User: The target is a bacterial GTPase with this sequence: MSLRESLKTIIQSVDGSLAAIIMAYDGIPIDEVTVEQSEFDMQLLSVEYATVLKEIKRAVDVIKMGDLEEVSISTSRTCVVVRILNDDLFTALIMSRDGNIGKGRYLLKLKSFEMLRELS

The binder is a nanobody, numbered sequentially along its chain, and it starts as: QVQLQESGGGLVQAGGSLRLSCAVSGSSFRILNSDWYRQAPGKQRELVASLLLGGNTKYADSVKGRFTITRDNAKNTVYLQMNSLKPEDTAVYYCHAIVIFLDEGNRVKYYWGQGTQVTVSS

Computed backbone of the complex, before any changes:
Amino acid sequence: MSLRESLKTIIQSVDGSLAAIIMAYDGIPIDEVTVEQSEFDMQLLSVEYATVLKEIKRAVDVIKMGDLEEVSISTSRTCVVVRILNDDLFTALIMSRDGNIGKGRYLLKLKSFEMLRELS
Amino acid sequence: QVQLQESGGGLVQAGGSLRLSCAVSGSSFRILNSDWYRQAPGKQRELVASLLLGGNTKYADSVKGRFTITRDNAKNTVYLQMNSLKPEDTAVYYCHAIVIFLDEGNRVKYYWGQGTQVTVSS
Repeated sequence: MSLRESLKTIIQSVDGSLAAIIMAYDGIPIDEVTVEQSEFDMQLLSVEYATVLKEIKRAVDVIKMGDLEEVSISTSRTCVVVRILNDDLFTALIMSRDGNIGKGRYLLKLKSFEMLRELS
Repeated sequence: QVQLQESGGGLVQAGGSLRLSCAVSGSSFRILNSDWYRQAPGKQRELVASLLLGGNTKYADSVKGRFTITRDNAKNTVYLQMNSLKPEDTAVYYCHAIVIFLDEGNRVKYYWGQGTQVTVSS
């Protein structure tokens, strides 16, 4: 299954999904699928959150209590779940606030193994 | 180690066309993302076009409909076809790539070319 097909599957399976993105920590997308008619600036959101994620990863590495695996960021309007793929890449699922975050977290974890293998 | 080498820049009259090439060389790598940036004198470097791994493209509003990014995977070469050129397109154009190294534990690295000058005269 291609990376794009994995992203499409996540979007189609998780209610409230707005975008699914594979990204480098610079905020540069590797691949993405977005829902049409989104009123949010997904590129700006991705860049700003990648900056925050980089700092979280640095702190986790310094603390030495295991590797960062997952981050979620919820606002009054959106919820973003981030799943780490490796030291350089992560996957983000952006949802409306009332999206099914639990299913999103589960499916991102499941699909992350497939996506990392596709990159090999 | 990956190296990016741009070519195809030069002087062209307004309304003309140029095709930039960016040859990506090295061993045991795959290109994940390919971009063209540009920088005009006194301005910040800006994204012009991006080609994602799955084939999606993104363009700056100022070049939509005039520029096309493509990639020849067999040659590991990224192209920017620039049509209907305007004096405002005058800049140094930079190739940028994100690659993954298949024999180094799937490490991801970023590379810039040295840039190629495009000058559009009126």

Which site are we looking at?

Reply: The target site combines helix residues L3, R4, L116, E118 and L119, strand residues A24, I30, D31, E32, N86 and L89, and loop residues D26, I28, P29, D88 and S120. However believable they seem, all structures and binding effects here are computed, not measured.

User: What does the binder mutation L52M do, in CDR2?

Reply: L52 has no assignable contacts, because the starting design has no reliable pose. The mutation is predicted to be harmless but no help, and the pose remains uncertain. The start stays the running best.

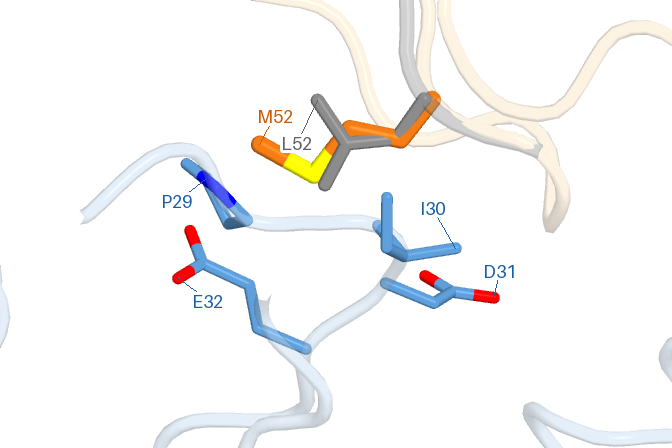
L52M near target P29, I30, D31 and E32, with the old side chain gray, the new one orange and target residues blue. Here and below, any dashes link polar atoms that lie close in one sampled model; the description keeps to bonds found in a majority of the models.

User: And V108H, in CDR3?

Reply: V108 likewise has no known partners. This mutant ranks worse than the start, and without a dependable pose, contacts cannot say why.

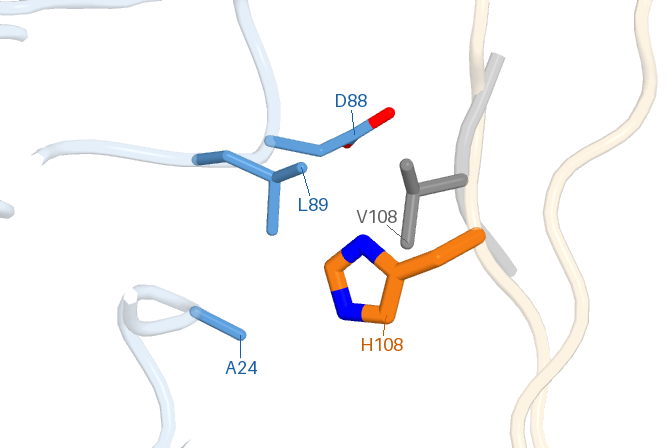
V108H near target A24, D88 and L89.

User: What about I98W/V108I?

Reply: Both mutations enlarge hydrophobic CDR3 residues whose contacts are unknown. Predicted affinity is lower. The binder is still not placed reliably, and neither mutation can be singled out.

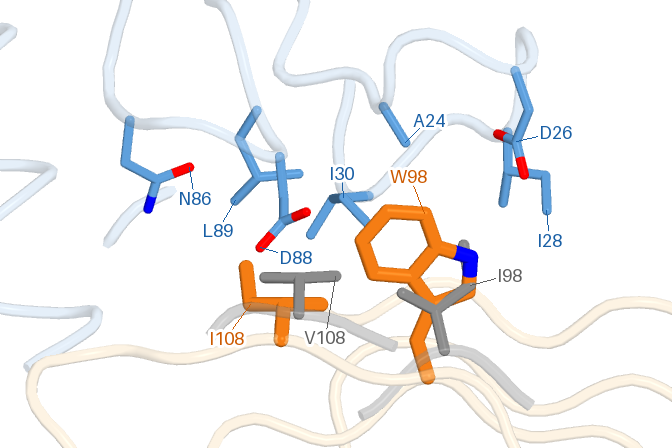
I98W/V108I near target D26, I28, I30, D88 and L89.

User: And R30V/V108N?

Reply: This removes a CDR1 charge and makes position 108 polar, again with no known contacts to lose. The predicted effect is negative, and no clear pose emerges to explain it.

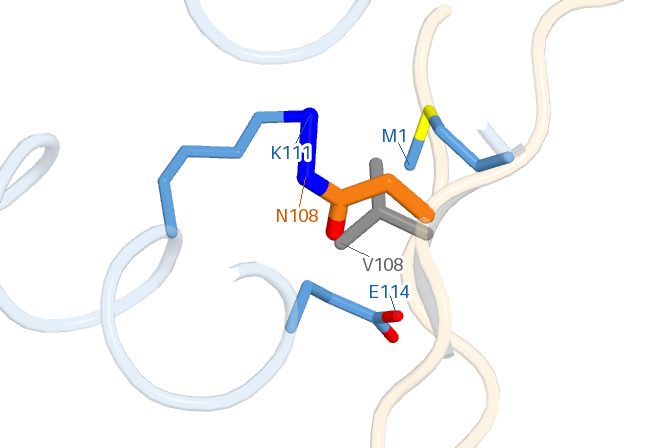
V108N near target M1, K111 and E114, with the old binder laid onto the new pose.

User: How does L52V fare?

Reply: It shortens the same unplaced CDR2 leucine. The mutant is less likely to bind, by the model. Methionine is tolerated here, so length may matter, but the pose is too uncertain to tell.

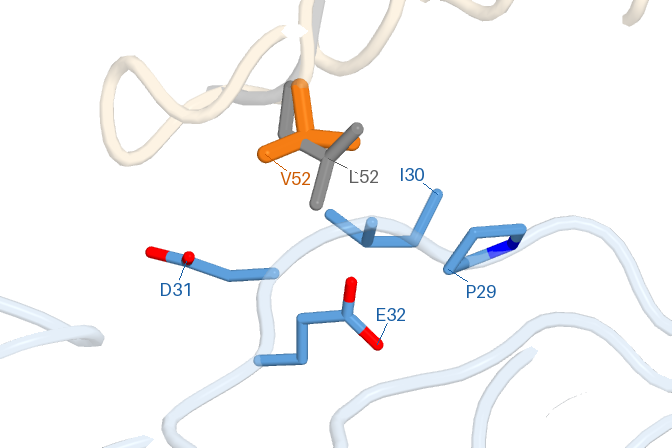
L52V near target P29, I30, D31 and E32.

User: What about L53F/G54S?

Reply: These CDR2 neighbors have no established contacts either. The mutant ranks far better and becomes the running best.

There is now a defined pose. F53 packs against target L3, I30, D31 and L119, and forms a backbone-to-backbone hydrogen bond with I30. S54 lies against target R4 and hydrogen-bonds to D31 through both backbone and side chain. The ring probably fills a hydrophobic patch while serine secures its polar edge, though this mutant cannot divide the credit.

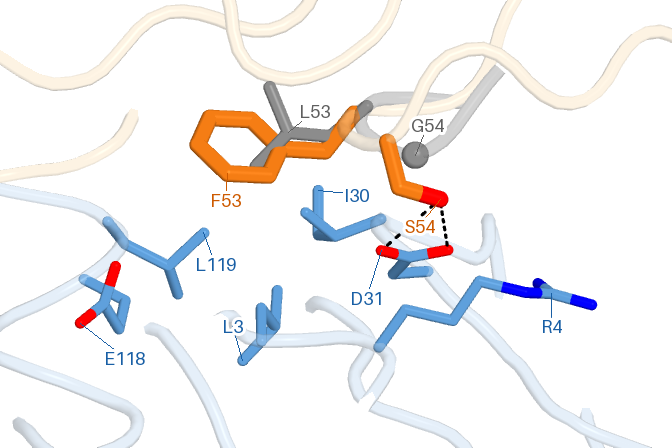
L53F/G54S near target L3, R4, I30, D31 and L119.

User: On that background, what does L32I/Y110G do?

Reply: In CDR1, L32 rests on target I30 and L119, while Y110 in CDR3 rests on target D26. The pair is predicted to be harmful. I32 keeps the same partners, but G110 makes no lasting contact, and binder R30 loses its hydrogen bond to the target E118 backbone. Either loss could contribute.

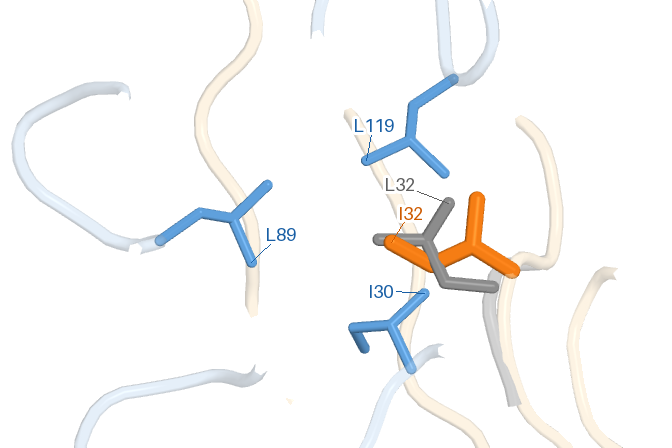
L32I near target I30, L89 and L119.

User: And F53R alone?

Reply: F53 sits among target L3, I30, D31 and L119. With arginine, predicted affinity is far lower, and the pose becomes unreliable. Although the acidic D31 is nearby, the mostly hydrophobic patch probably accommodates a charge poorly.

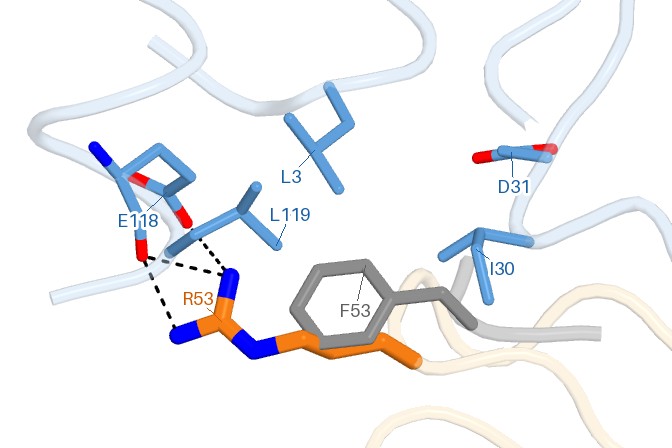
F53R near target L3, I30, D31 and L119.

User: What about F53K/R107K?

Reply: This replaces the same ring, along with a CDR3 arginine that only grazes target D88. The mutant ranks far worse and has no dependable pose. As with arginine, a charge replacing the ring is the likely cause, though R107K is not tested separately.

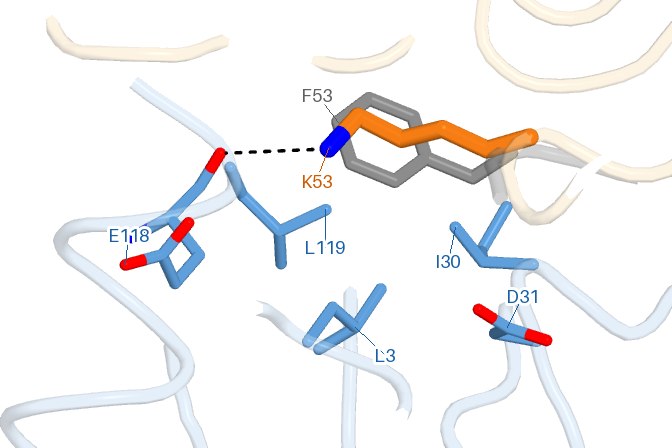
F53K near target L3, I30, D31 and L119.

User: What happens with N33R?

Reply: N33, in CDR1, hydrogen-bonds to the backbone of target P29. The mutant is far more likely to bind, by the model, and takes over as the running best. R33 keeps that bond and adds packing against target I28. Arginine seems to suit the spot because its long hydrocarbon stem can cover a hydrophobic residue while it still offers hydrogen-bond donors.

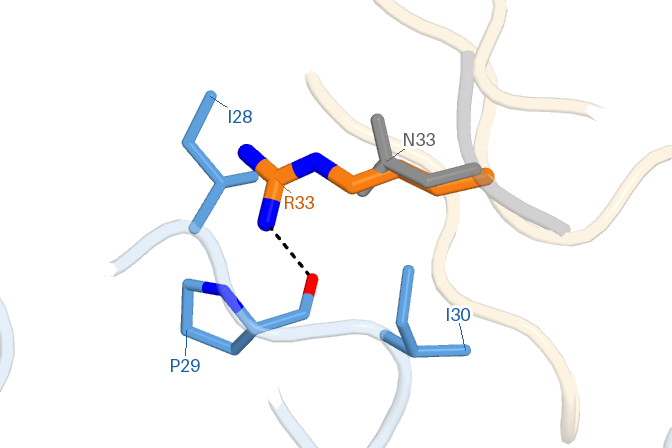
N33R near target I28, P29 and I30.

User: And L32K/F53L?

Reply: Both binder residues touch target I30 and L119, and F53 also reaches L3 and D31. The predicted effect is strongly negative, with no trustworthy pose left. Lysine brings charge to a hydrophobic surface and leucine covers less than phenylalanine, so either could be responsible.

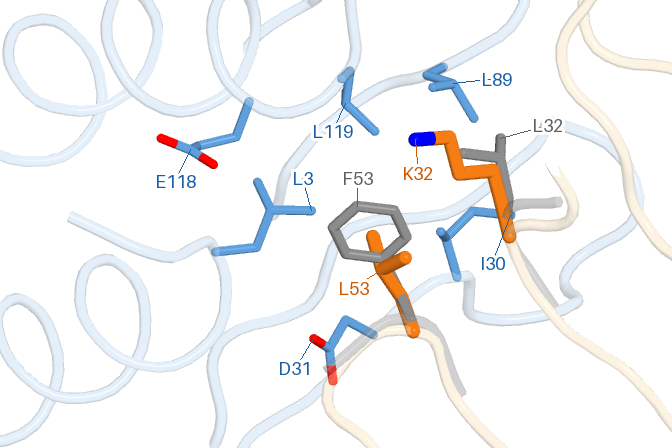
L32K/F53L near target L3, I30, D31 and L119.

User: What does S54A/L102A do?

Reply: S54 touches target R4 and bonds to D31, while L102 in CDR3 leans on target S120. This mutant ranks worse. A54 retains the R4 contact and the backbone bond, but has no hydroxyl for D31, and A102 only brushes S120. Both losses plausibly matter.

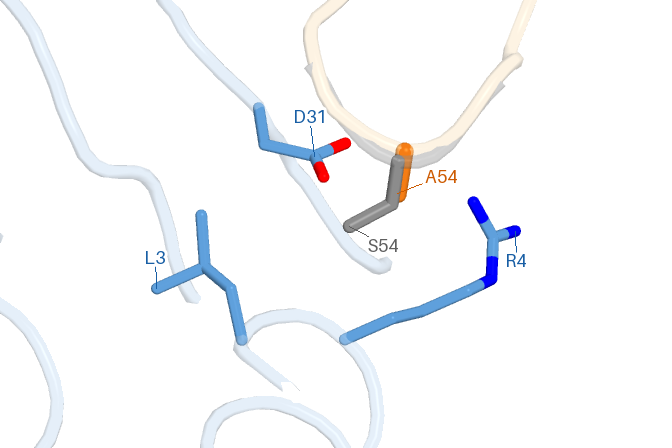
S54A near target L3, R4 and D31.

User: And R33S/S54G?

Reply: R33 engages target I28 and P29, and S54 engages R4 and D31. Predicted affinity is much lower.

S33 still bonds to the P29 backbone and G54 to D31, but their packing and the S54 hydroxyl bond disappear. Binder F53 also loses contact with target D31, and Y110 a hydrogen bond to target D26. New contacts, including binder H96 on target I28 and N56 on target R4, apparently cannot compensate.

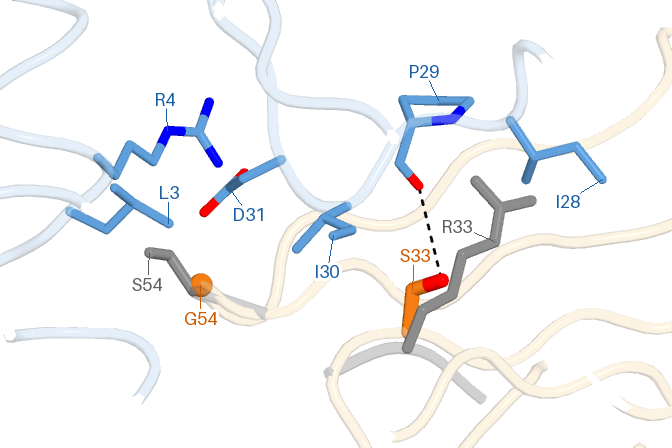
R33S/S54G near target R4, I28, P29 and D31.

User: What about I100M, in CDR3?

Reply: I100 makes only glancing contact with target L119 and S120. The predicted effect is neutral, so the running best is unchanged. M100 packs against both, but binder L32 loses its contact with L119, and hydrogen bonds to the target rearrange around binder R30, S54 and N56. The gains and losses seem to cancel.

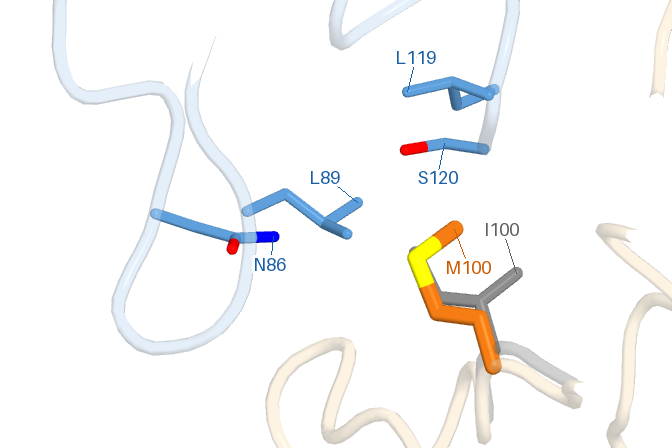
I100M near target L119 and S120.

User: And F101L/N106L, in the same loop?

Reply: F101 has no consistent target contact, and N106 bonds through its backbone to target N86. The mutant ranks better and is the new running best. L106 keeps that bond and adds packing against target L116 and S120, while L101 still makes no stable contact. The added hydrophobic packing is the likelier explanation, though neither mutation is tested alone.

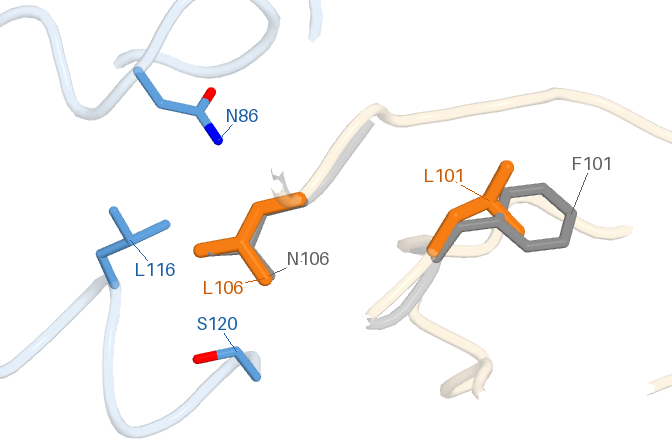
F101L/N106L near target N86, L116 and S120.

User: What does R33N/I98D do?

Reply: R33 covers target I28 and bonds to P29, and I98 packs against target I28 and I30. The pair is predicted to be very harmful, and the pose is no longer reliable. It reverses the favorable N33R mutation and puts an acid beside two isoleucines, probably undermining the same patch twice.

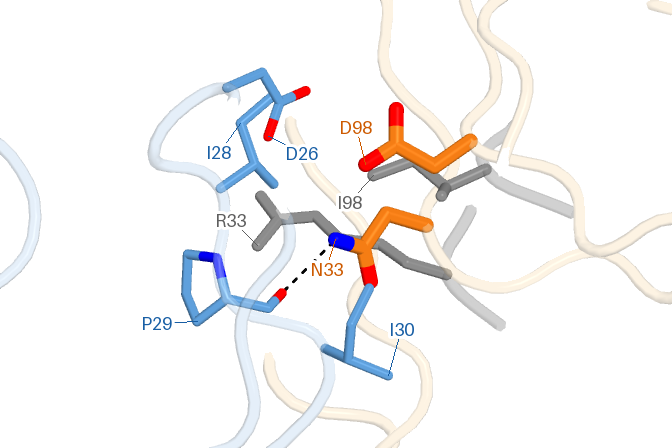
R33N/I98D near target D26, I28, P29 and I30.

User: And R33F/N56Q?

Reply: R33 has those same contacts, and N56 in CDR2 just skims target E32. By the model, this mutant is much less likely to bind. F33 packs against target I28 and P29 but cannot make the hydrogen bond. Q56 gains a bond to target R4, while binder F53 loses contact with target D31. Packing alone may be insufficient at position 33, although N56Q could share the blame.

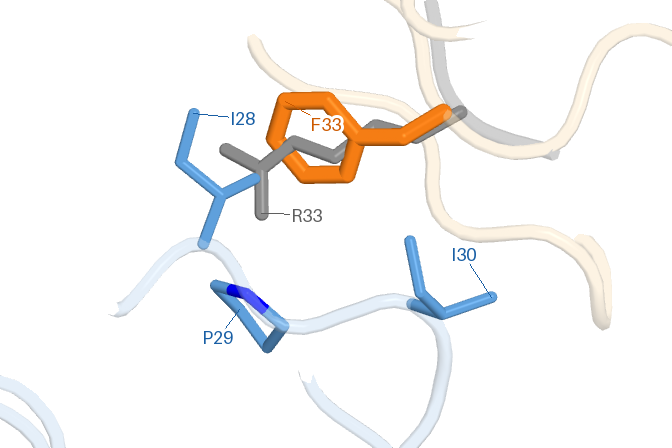
R33F near target I28, P29 and I30.

User: Which design is best overall?

Reply: The one carrying N33R/L53F/G54S/F101L/N106L. It ranks far better than the start and has a confident predicted interface.

Its sequence is: QVQLQESGGGLVQAGGSLRLSCAVSGSSFRILRSDWYRQAPGKQRELVASLLFSGNTKYADSVKGRFTITRDNAKNTVYLQMNSLKPEDTAVYYCHAIVILLDEGLRVKYYWGQGTQVTVSS

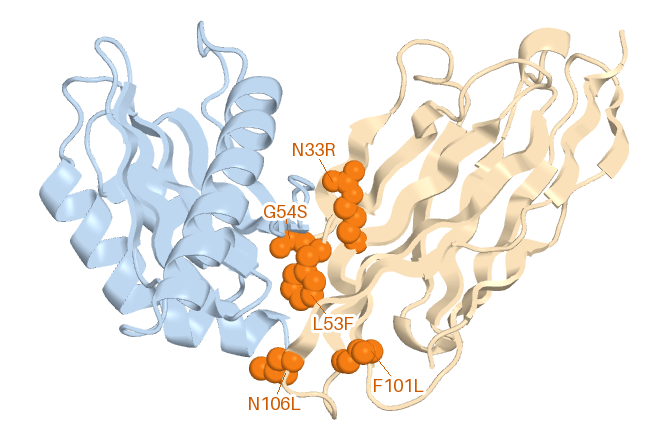
The final complex, with the target pale blue, the binder pale orange and side chains that differ from the start as orange spheres.

User: So what does this target want from a binder?

Reply: The predictions favor hydrophobic cover over target L3, I28, I30 and L119, edged with hydrogen bonds. The clearest preferences are for phenylalanine at binder position 53 and arginine at 33, which both packs against target I28 and bonds to the P29 backbone. Paired mutations also support a small hydroxyl at 54 for target D31, leucine at 106 for target L116 and S120, and keeping hydrophobic L32 and I98.

Around that core, binder L52 lies along target I30 to E32, V108 meets target D88 and L89, L102 meets target S120, and Y110 meets target D26. Binder R30 bonds to the backbone of target E118 and S120, while K58 and R107 form salt bridges with target E32 and D88, respectively. The individual worth of these contacts is less certain.

The predictions argue against charge at binder position 53 and probably at 32 and 98, against short or purely hydrophobic side chains at 33, and against trimming 54, 102 or 110, though those trims are only tested in pairs. Extra packing, as at position 100, may bring nothing if neighboring contacts are lost.